# Designing a nanobody against a DUF1795 domain-containing protein

The starting design is a 126-residue nanobody that sits against strands and a neighboring helix of a DUF1795 domain-containing protein from Cyanobacteriota. Every structure here is predicted, and every verdict on binding is computed from the modelled interface rather than measured.

Target sequence: MQHLKPWGLILAATALTVGLSPALAQVPDLVAAESAPAAEAAPVLETTTYADLFSIAFPTGWQVSEQTEAPQLVADSAGASGSLPAMRTEVTWREAPPREVVGESLESLRANGYTVTRYDAVTIDGVTAVRLWISGIPEALPNAFITYVGYPTATATITSYYGDTTNDIDPVLNAIHRSFARSQSTSAAPQAD

Starting nanobody: QVQLVESGGGLVQAGGSLRLSCAASGRAANAYFMGWFRQAPGKEREIVGAIILKFGVIYYADSVRGRVTISRDYAQNTVYLQMNSLKPEDTAVYYCAALNAGEGARVQRPDGYAYWGQGTQVTVSS

Folding the sequences together gives this model.
Amino acid sequence: MQHLKPWGLILAATALTVGLSPALAQVPDLVAAESAPAAEAAPVLETTTYADLFSIAFPTGWQVSEQTEAPQLVADSAGASGSLPAMRTEVTWREAPPREVVGESLESLRANGYTVTRYDAVTIDGVTAVRLWISGIPEALPNAFITYVGYPTATATITSYYGDTTNDIDPVLNAIHRSFARSQSTSAAPQAD
Amino acid sequence: QVQLVESGGGLVQAGGSLRLSCAASGRAANAYFMGWFRQAPGKEREIVGAIILKFGVIYYADSVRGRVTISRDYAQNTVYLQMNSLKPEDTAVYYCAALNAGEGARVQRPDGYAYWGQGTQVTVSS
């Protein structure tokens, strides 16, 4: 039976872990501070567009797959050789206001006993976004970086799973999440917040 | 210059209740996040809870969960902190703070907030 997850984020990742082998995930060589002071060249990102709903960019060589049901996009970091990727990003689009989507997501994280270690506030695509850092996921990628991009009647949820690092934010993951944009019709002005 | 004003502090016995108010004006009235922080003598300023105004989602620190309620009067640009079952450990200066989106600042950390009130003292006697 297909399972219906009203919040789908970490539980969708949990459902994905049912299909994942116990093989060791590749640990990425990139260990960098967010907005590092000795900034390296930004990763080259390639835009993926999902239907006429949104776009998001991933590093060259990542494996991107699309699905009709949530998560609508799944992107795995390059370099996996038959094992778990070092990083995985899932994108979910819901035609529901942020209060509903984020409220359900937070309730689910709490019910699973996951720890939210940090909340952040940013502007993405001209609208308010909230970012969470999650630890304690009992899977090969035990940490998550979640961004909710809140439009008036729709919400994007971008979830990146990663292995243990000492940095607060991976510059690659930060760049991916900040690249999110809602698709706009030619007759509509950008939504002001 | 002062864009956040706290009120409602005072002396209360353990087990009692107190309601704090934070009135916002100016740029603070347009904040995306508003938070309550407290600072006990000799300690760092710490979050009590925050409201994500555009999302209507409320965060509470574990140390106060179940004992405090954050609410908003949408007409008056005022955020409230209702504190119940107060303990002597809750004695602190309580501050409200405001954070505008787009700064990339942590909601739980004081150093990310752009606007601060002057603070109101809460003293819980044993």

Numbering runs sequentially along each chain, with no antibody scheme. The binder's CDR3 lies along a target strand, with G104 and A105 making backbone hydrogen bonds to target A121, and V107 to target Y119. Binder R106 rests on target R118, and Q108 on R118 and Y119.

In CDR2, F55 nestles among target P98, V102, T128, V130 and Y148, while I52, V57 and Y59 meet target V130, V102 and Y119, respectively. In CDR1, Y32 touches target T128, and F33 covers A121 and V130.

Each mutant is built on the incumbent, the best design so far, and compared with it. All changes are to the binder.

## F55Q/A105Y

What happens with glutamine at CDR2 position 55 and tyrosine at CDR3 position 105?

F55Q/A105Y comes out far behind in the prediction. It has no reliable pose, so its contacts cannot be read. Glutamine puts a polar amide where a ring filled the largely nonpolar patch around target P98, V102 and V130, a plausible cost, though bulk at 105 could also matter.

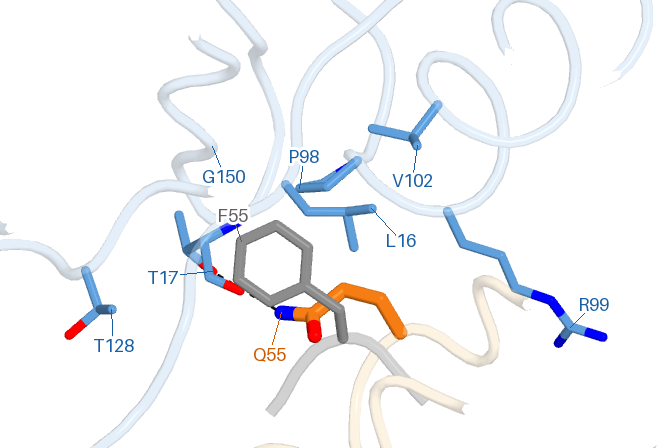
F55Q near target P98, V102 and T128, with the old side chain gray, the new one orange and target residues blue. Each close-up shows one of several predicted models, with close polar atoms joined by dashes; only those that persist from model to model count as bonds in the text.

## I52K/F55M

How does CDR2 fare with a lysine and a methionine?

I52K/F55M is predicted to be very harmful, and the complex cannot be modelled with confidence. Both original residues lay against target V130. Lysine brings charge to that nonpolar surface and methionine lacks a flat ring, so either may be responsible.

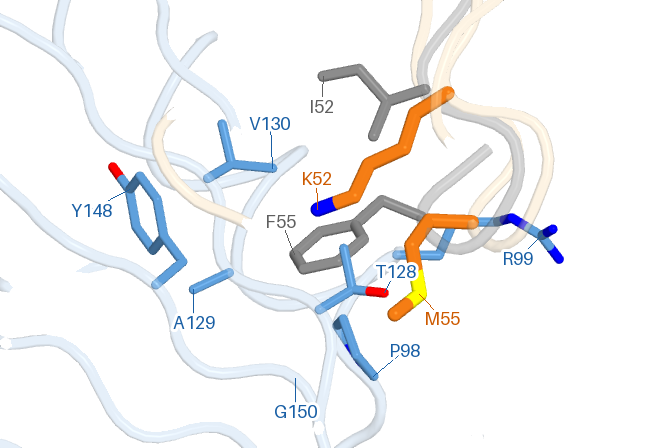
I52K/F55M laid onto the earlier design's pose, near target P98, T128, V130 and Y148.

## F55L/R106A/Q108P

What follows from leucine in CDR2, with alanine and proline in CDR3?

F55L/R106A/Q108P falls far behind in the prediction, with no dependable placement. Leucine is nonpolar but smaller than phenylalanine. Alanine removes the side chain that leaned on target R118, and proline may distort the loop where Q108 hydrogen-bonded to the backbone of target Y119. These effects cannot be separated.

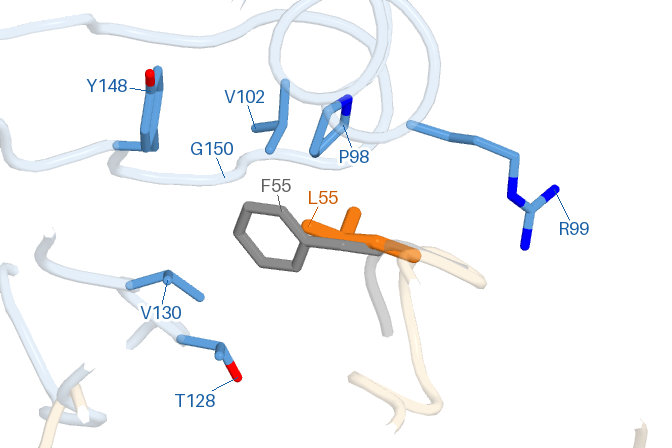
F55L laid onto the earlier design's pose, near target P98, V102, V130 and Y148.

## V57I/R106K

What do conservative swaps in CDR2 and CDR3 do?

V57I/R106K is predicted to be harmful. Isoleucine enlarges the residue touching target V102, and lysine keeps a positive charge at the position beside target R118. Crowding is conceivable, but the pose is too uncertain to explain the loss.

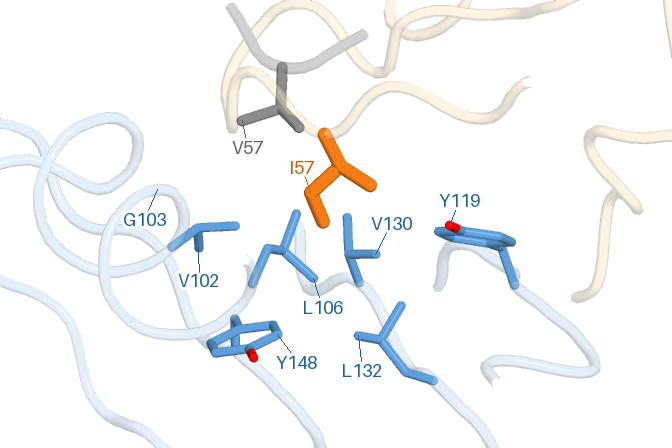
V57I near target V102, L106 and V130.

## F55S/A101T/G102V

How does serine at 55 combine with two branched residues in CDR3?

The prediction puts F55S/A101T/G102V behind, without a trustworthy pose. Serine gives up most of the surface that F55 offered the target. Binder A101 only grazed target T123, and G102 grazed A121 and V122, but branching could restrict the loop's shape.

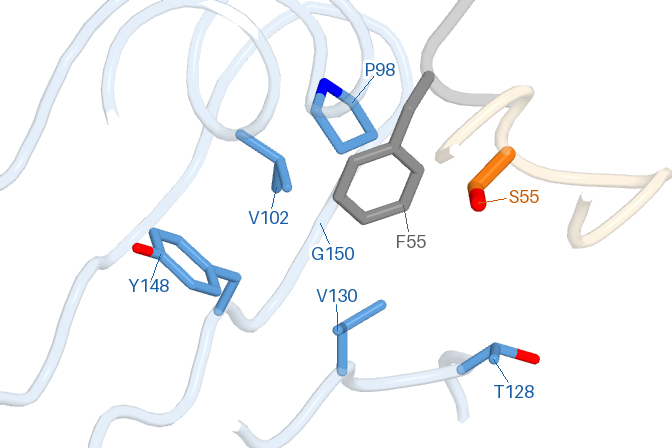
F55S near target P98, V102, V130 and Y148.

## V57M/G102W/A105L

What is the effect of larger nonpolar residues at 57, 102 and 105?

V57M/G102W/A105L comes out behind in the prediction, and its placement is unresolved. The original residues were small, with V57 against target V102 and A105 bonded through its backbone to target A121. The added bulk may not fit, although no single change can be blamed.

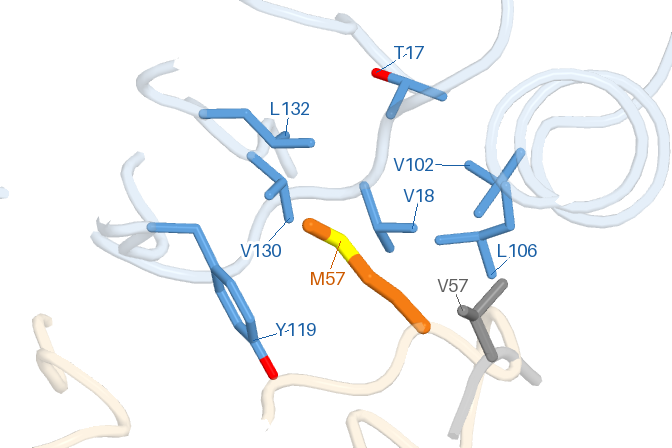
V57M near target V102, L106 and Y119.

## Y32D

What happens when a CDR1 tyrosine becomes aspartate?

Y32D comes out far ahead in the prediction and becomes the incumbent. Tyrosine simply rested against target T128, whereas aspartate keeps that contact and adds a hydrogen bond. A short carboxylate is a natural partner for threonine's hydroxyl.

CDR3 gains too: binder A101 now packs against target A121 and V122, and G102 pairs backbones with target T123. Removing the ring may let the whole binder settle more closely.

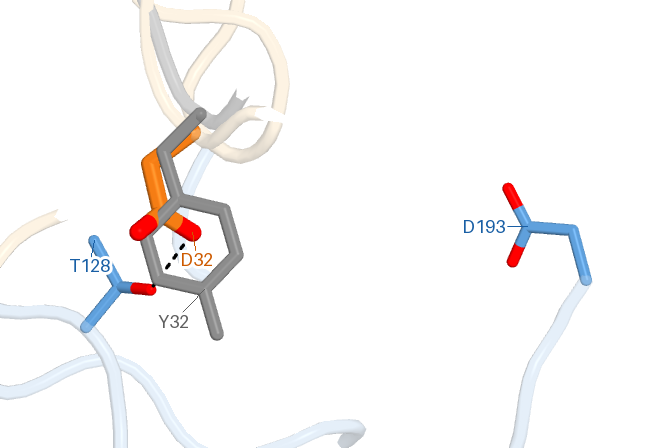
Y32D with target T128 and D193.

## A105K/R106N

How does moving a positive charge one place along CDR3 turn out?

A105K/R106N is predicted to be helpful, and both changes are carried forward. K105 retains the backbone bond to target A121. N106 still lies against target R118, now without a like charge, and makes a backbone hydrogen bond to D120. Binder V107 also reaches target A121. Relief of repulsion is a reasonable explanation, but neither change is tested alone.

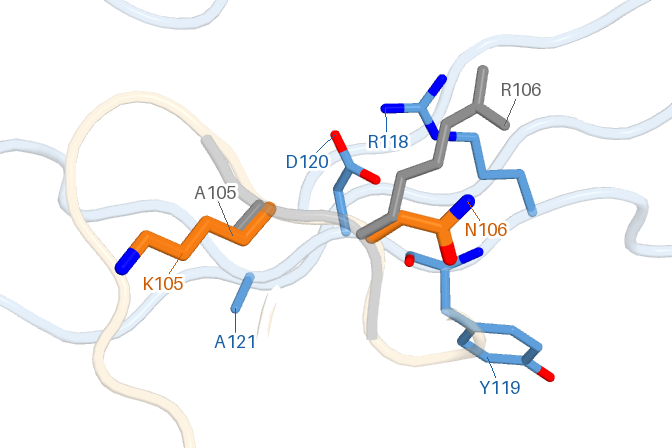
A105K/R106N along target R118, Y119, D120 and A121.

## F33Y/E103L

What comes of adding a hydroxyl in CDR1 and removing a charge in CDR3?

F33Y/E103L lands behind in the prediction. The pose shifts, and Y33 keeps target A121 but trades V130 for T128 and a hydrogen bond to the backbone of A129. Binder E103 had a backbone hydrogen bond to target R178, which L103 only brushes. Binder L53 and K54 pick up bonds to target R99 and G150, respectively, but these apparently do not compensate.

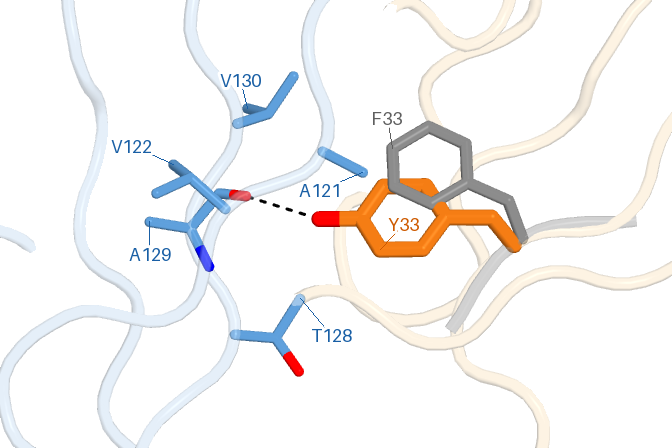
F33Y near target A121, T128, A129 and V130, with the old binder laid onto the new pose.

## V107I/Y113F

How does CDR3 respond to an extra carbon at 107 and no hydroxyl at 113?

V107I/Y113F is predicted to be harmful. I107 keeps its backbone bond and packing with target Y119 but loses valine's contacts with D120 and A121, perhaps because it sits less snugly. Neither residue at 113 touches the target consistently.

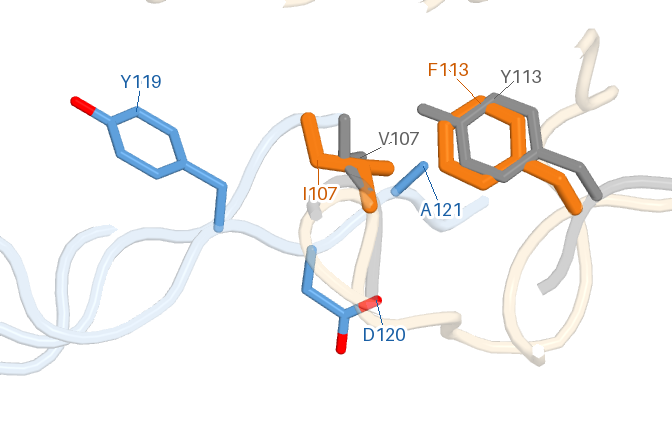
V107I/Y113F with target Y119, D120 and A121.

## N106H

What does histidine do in place of the CDR3 asparagine?

N106H drops far behind in the prediction. Histidine stays against target R118 and hydrogen-bonds to it, but the backbone bond to D120 disappears. As the pose shifts, binder G102 loses its bond to target T123 and V107 leaves A121. The ring seems to gain a local interaction at the expense of the loop's fit along the strand.

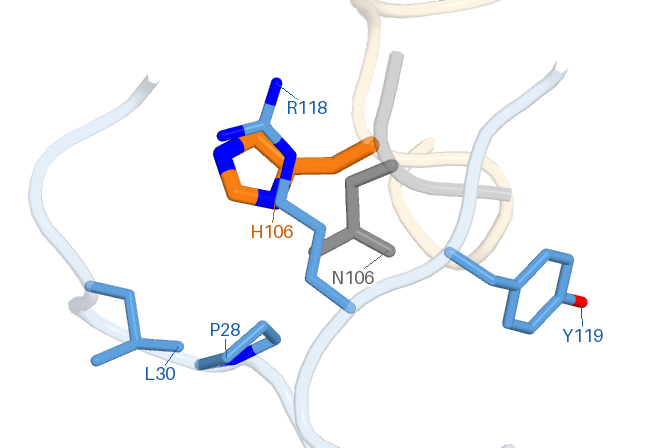
N106H near target R118 and Y119, with the old binder laid onto the new pose.

## V107I

How does isoleucine at 107 fare by itself?

V107I alone is predicted to be harmful. It still touches target Y119 but loses the backbone bond there, along with packing on D120 and A121. In the shifted pose, binder D32 loses its bond to target T128, and F33 leaves V130. New contacts from binder F33 to target D120 and from G104 to R118 appear insufficient to make up for this.

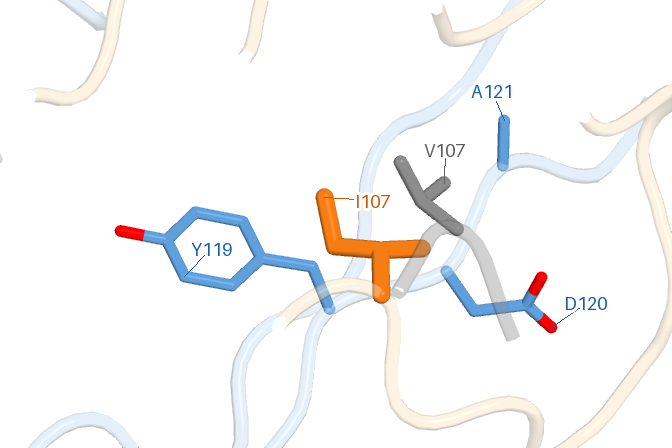
V107I beside target Y119, D120 and A121.

## G56D/V107I/D111S

What if that isoleucine comes with aspartate in CDR2 and serine in CDR3?

G56D/V107I/D111S comes out ahead in the prediction, and the incumbent takes on all three changes. D56 packs against target R99, replacing glycine's backbone hydrogen bond and bringing an opposite charge close. Here I107 holds both the backbone bond to target Y119 and packing on Y119 and A121. Position 111 has no lasting contact before or after.

Since V107I alone is unfavorable, the gain presumably depends on G56D, D111S or the combination.

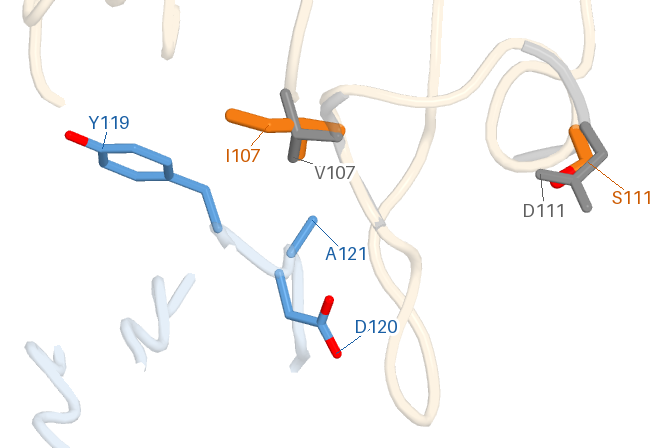
V107I/D111S with target Y119, D120 and A121.

## E103L/P110E/Y113F

What results from changing CDR3 at 103, 110 and 113 together?

E103L/P110E/Y113F is predicted to be strongly harmful. The binder adopts a different pose. L103 loses glutamate's glancing contacts with target V122 and R131, position 110 stays clear of the target, and F113 just skims target Y119. Such small contacts explain little, though losing proline could alter the loop's shape.

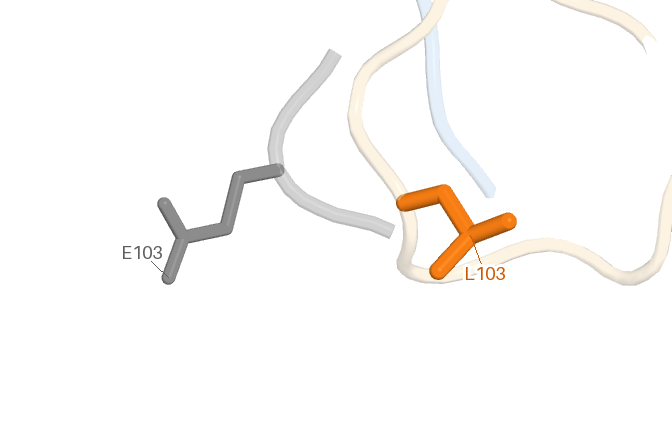
E103L, with the old binder laid onto the new pose and no target residue close enough to draw.

## K54Y/I107M

How do tyrosine in CDR2 and methionine in CDR3 work together?

The prediction leaves K54Y/I107M far behind. Where lysine hardly touched target T128, Y54 packs on T128 and G150 and bonds to the G150 backbone. M107 keeps isoleucine's contacts and adds target D120, while binder D56 forms a salt bridge with target R99. The contacts do not account for the loss, a reminder that a busier interface need not be a better one.

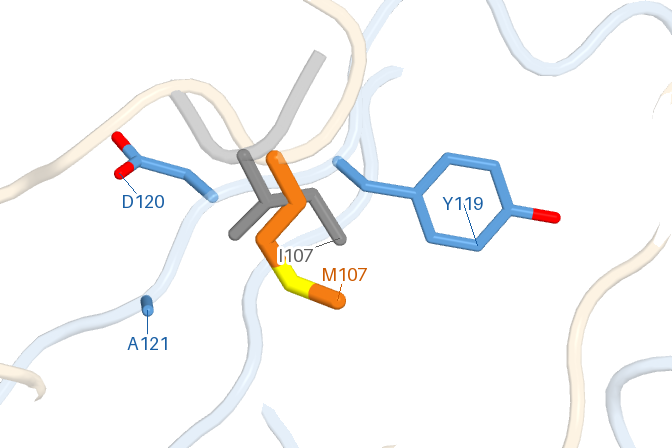
I107M beside target Y119, D120 and A121.

## Y113F

What is the effect of removing only the hydroxyl at 113?

Y113F is predicted to be harmful. Neither ring makes sustained contact with the target, and the D56 salt bridge to target R99 appears here too. The hydroxyl might support the binder's own loop, but the interface offers no explanation.

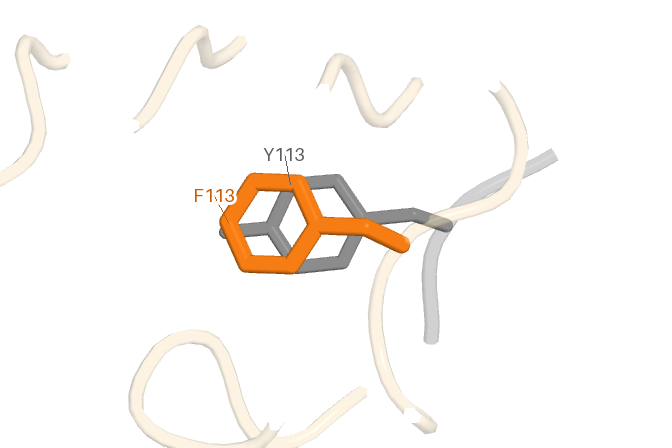
Y113F, with no target residue close enough to draw.

## V57Y

What happens with an aromatic ring at CDR2 position 57?

V57Y finishes behind in the prediction. Valine touched target V102, and tyrosine extends along that helix to G103 and L106. Binder D56 again forms a salt bridge with target R99. These gains leave the result unexplained, although every mutant that enlarges 57 falls behind, suggesting that a compact residue suits the spot.

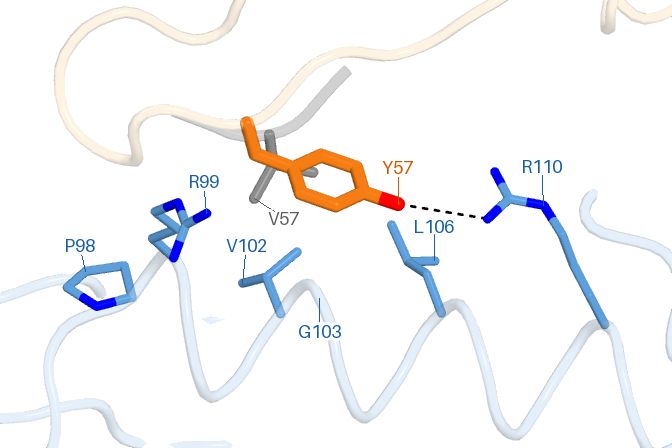
V57Y against target V102, G103 and L106.

## F55T/Q108Y

How does the design fare with threonine at 55 and tyrosine at 108?

F55T/Q108Y comes out far behind in the prediction, with no credible pose. Threonine is probably too small to span target P98, V102, T128, V130 and G150 as F55 does. Tyrosine also removes the amide of Q108, which hydrogen-bonded to the backbone of target Y119. Either loss could contribute.

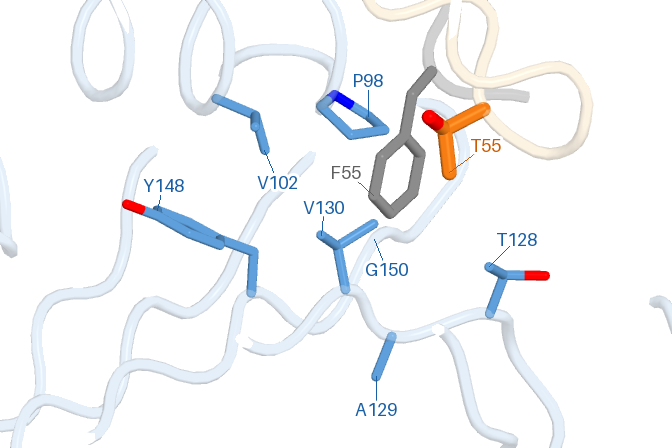
F55T near target P98, V102, T128 and V130.

## The resulting design

The best design overall carries Y32D/G56D/A105K/R106N/V107I/D111S. It comes out far ahead of the start in the prediction, with a confidently modelled interface.

Final nanobody: QVQLVESGGGLVQAGGSLRLSCAASGRAANADFMGWFRQAPGKEREIVGAIILKFDVIYYADSVRGRVTISRDYAQNTVYLQMNSLKPEDTAVYYCAALNAGEGKNIQRPSGYAYWGQGTQVTVSS

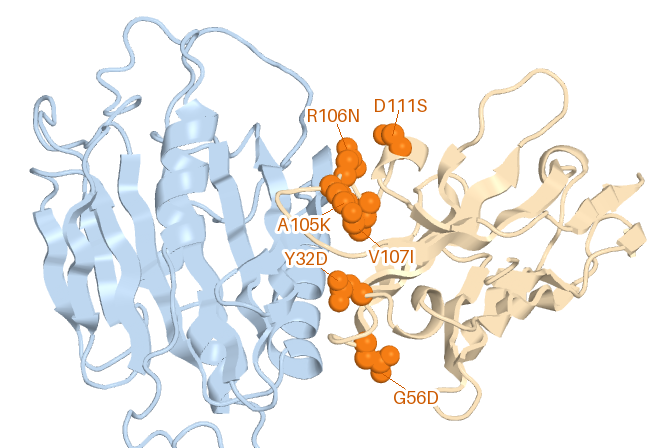
The whole final complex, with the target pale blue, the binder pale orange and side chains that differ from the start as orange spheres.

## What this target wants from a binder

The predictions favor a CDR3 that follows the target strand backbone to backbone, pairing binder G102 with T123, K105 with A121 and I107 with Y119. Binder A101 and Q108 support that arrangement. At 106, beside target R118, neutral asparagine is preferred to histidine. Position 107 suits a branched nonpolar residue, with isoleucine favored only in company with G56D/D111S.

In CDR1, the clearest predicted gain is aspartate at 32, hydrogen-bonded to target T128. Next to it, binder F33 covers target A121 and V130.

In CDR2, the predictions favor phenylalanine at 55 over the patch around target P98, V102 and V130, flanked by nonpolar I52 and compact V57. Every mutant replacing F55 loses a reliable pose, although each carries other changes too. Aspartate at 56 is a plausible match for target R99.

The predictions argue against enlarging 57, removing the hydroxyl of Y113, and accepting extra contacts at the cost of CDR3's backbone pairing with the target.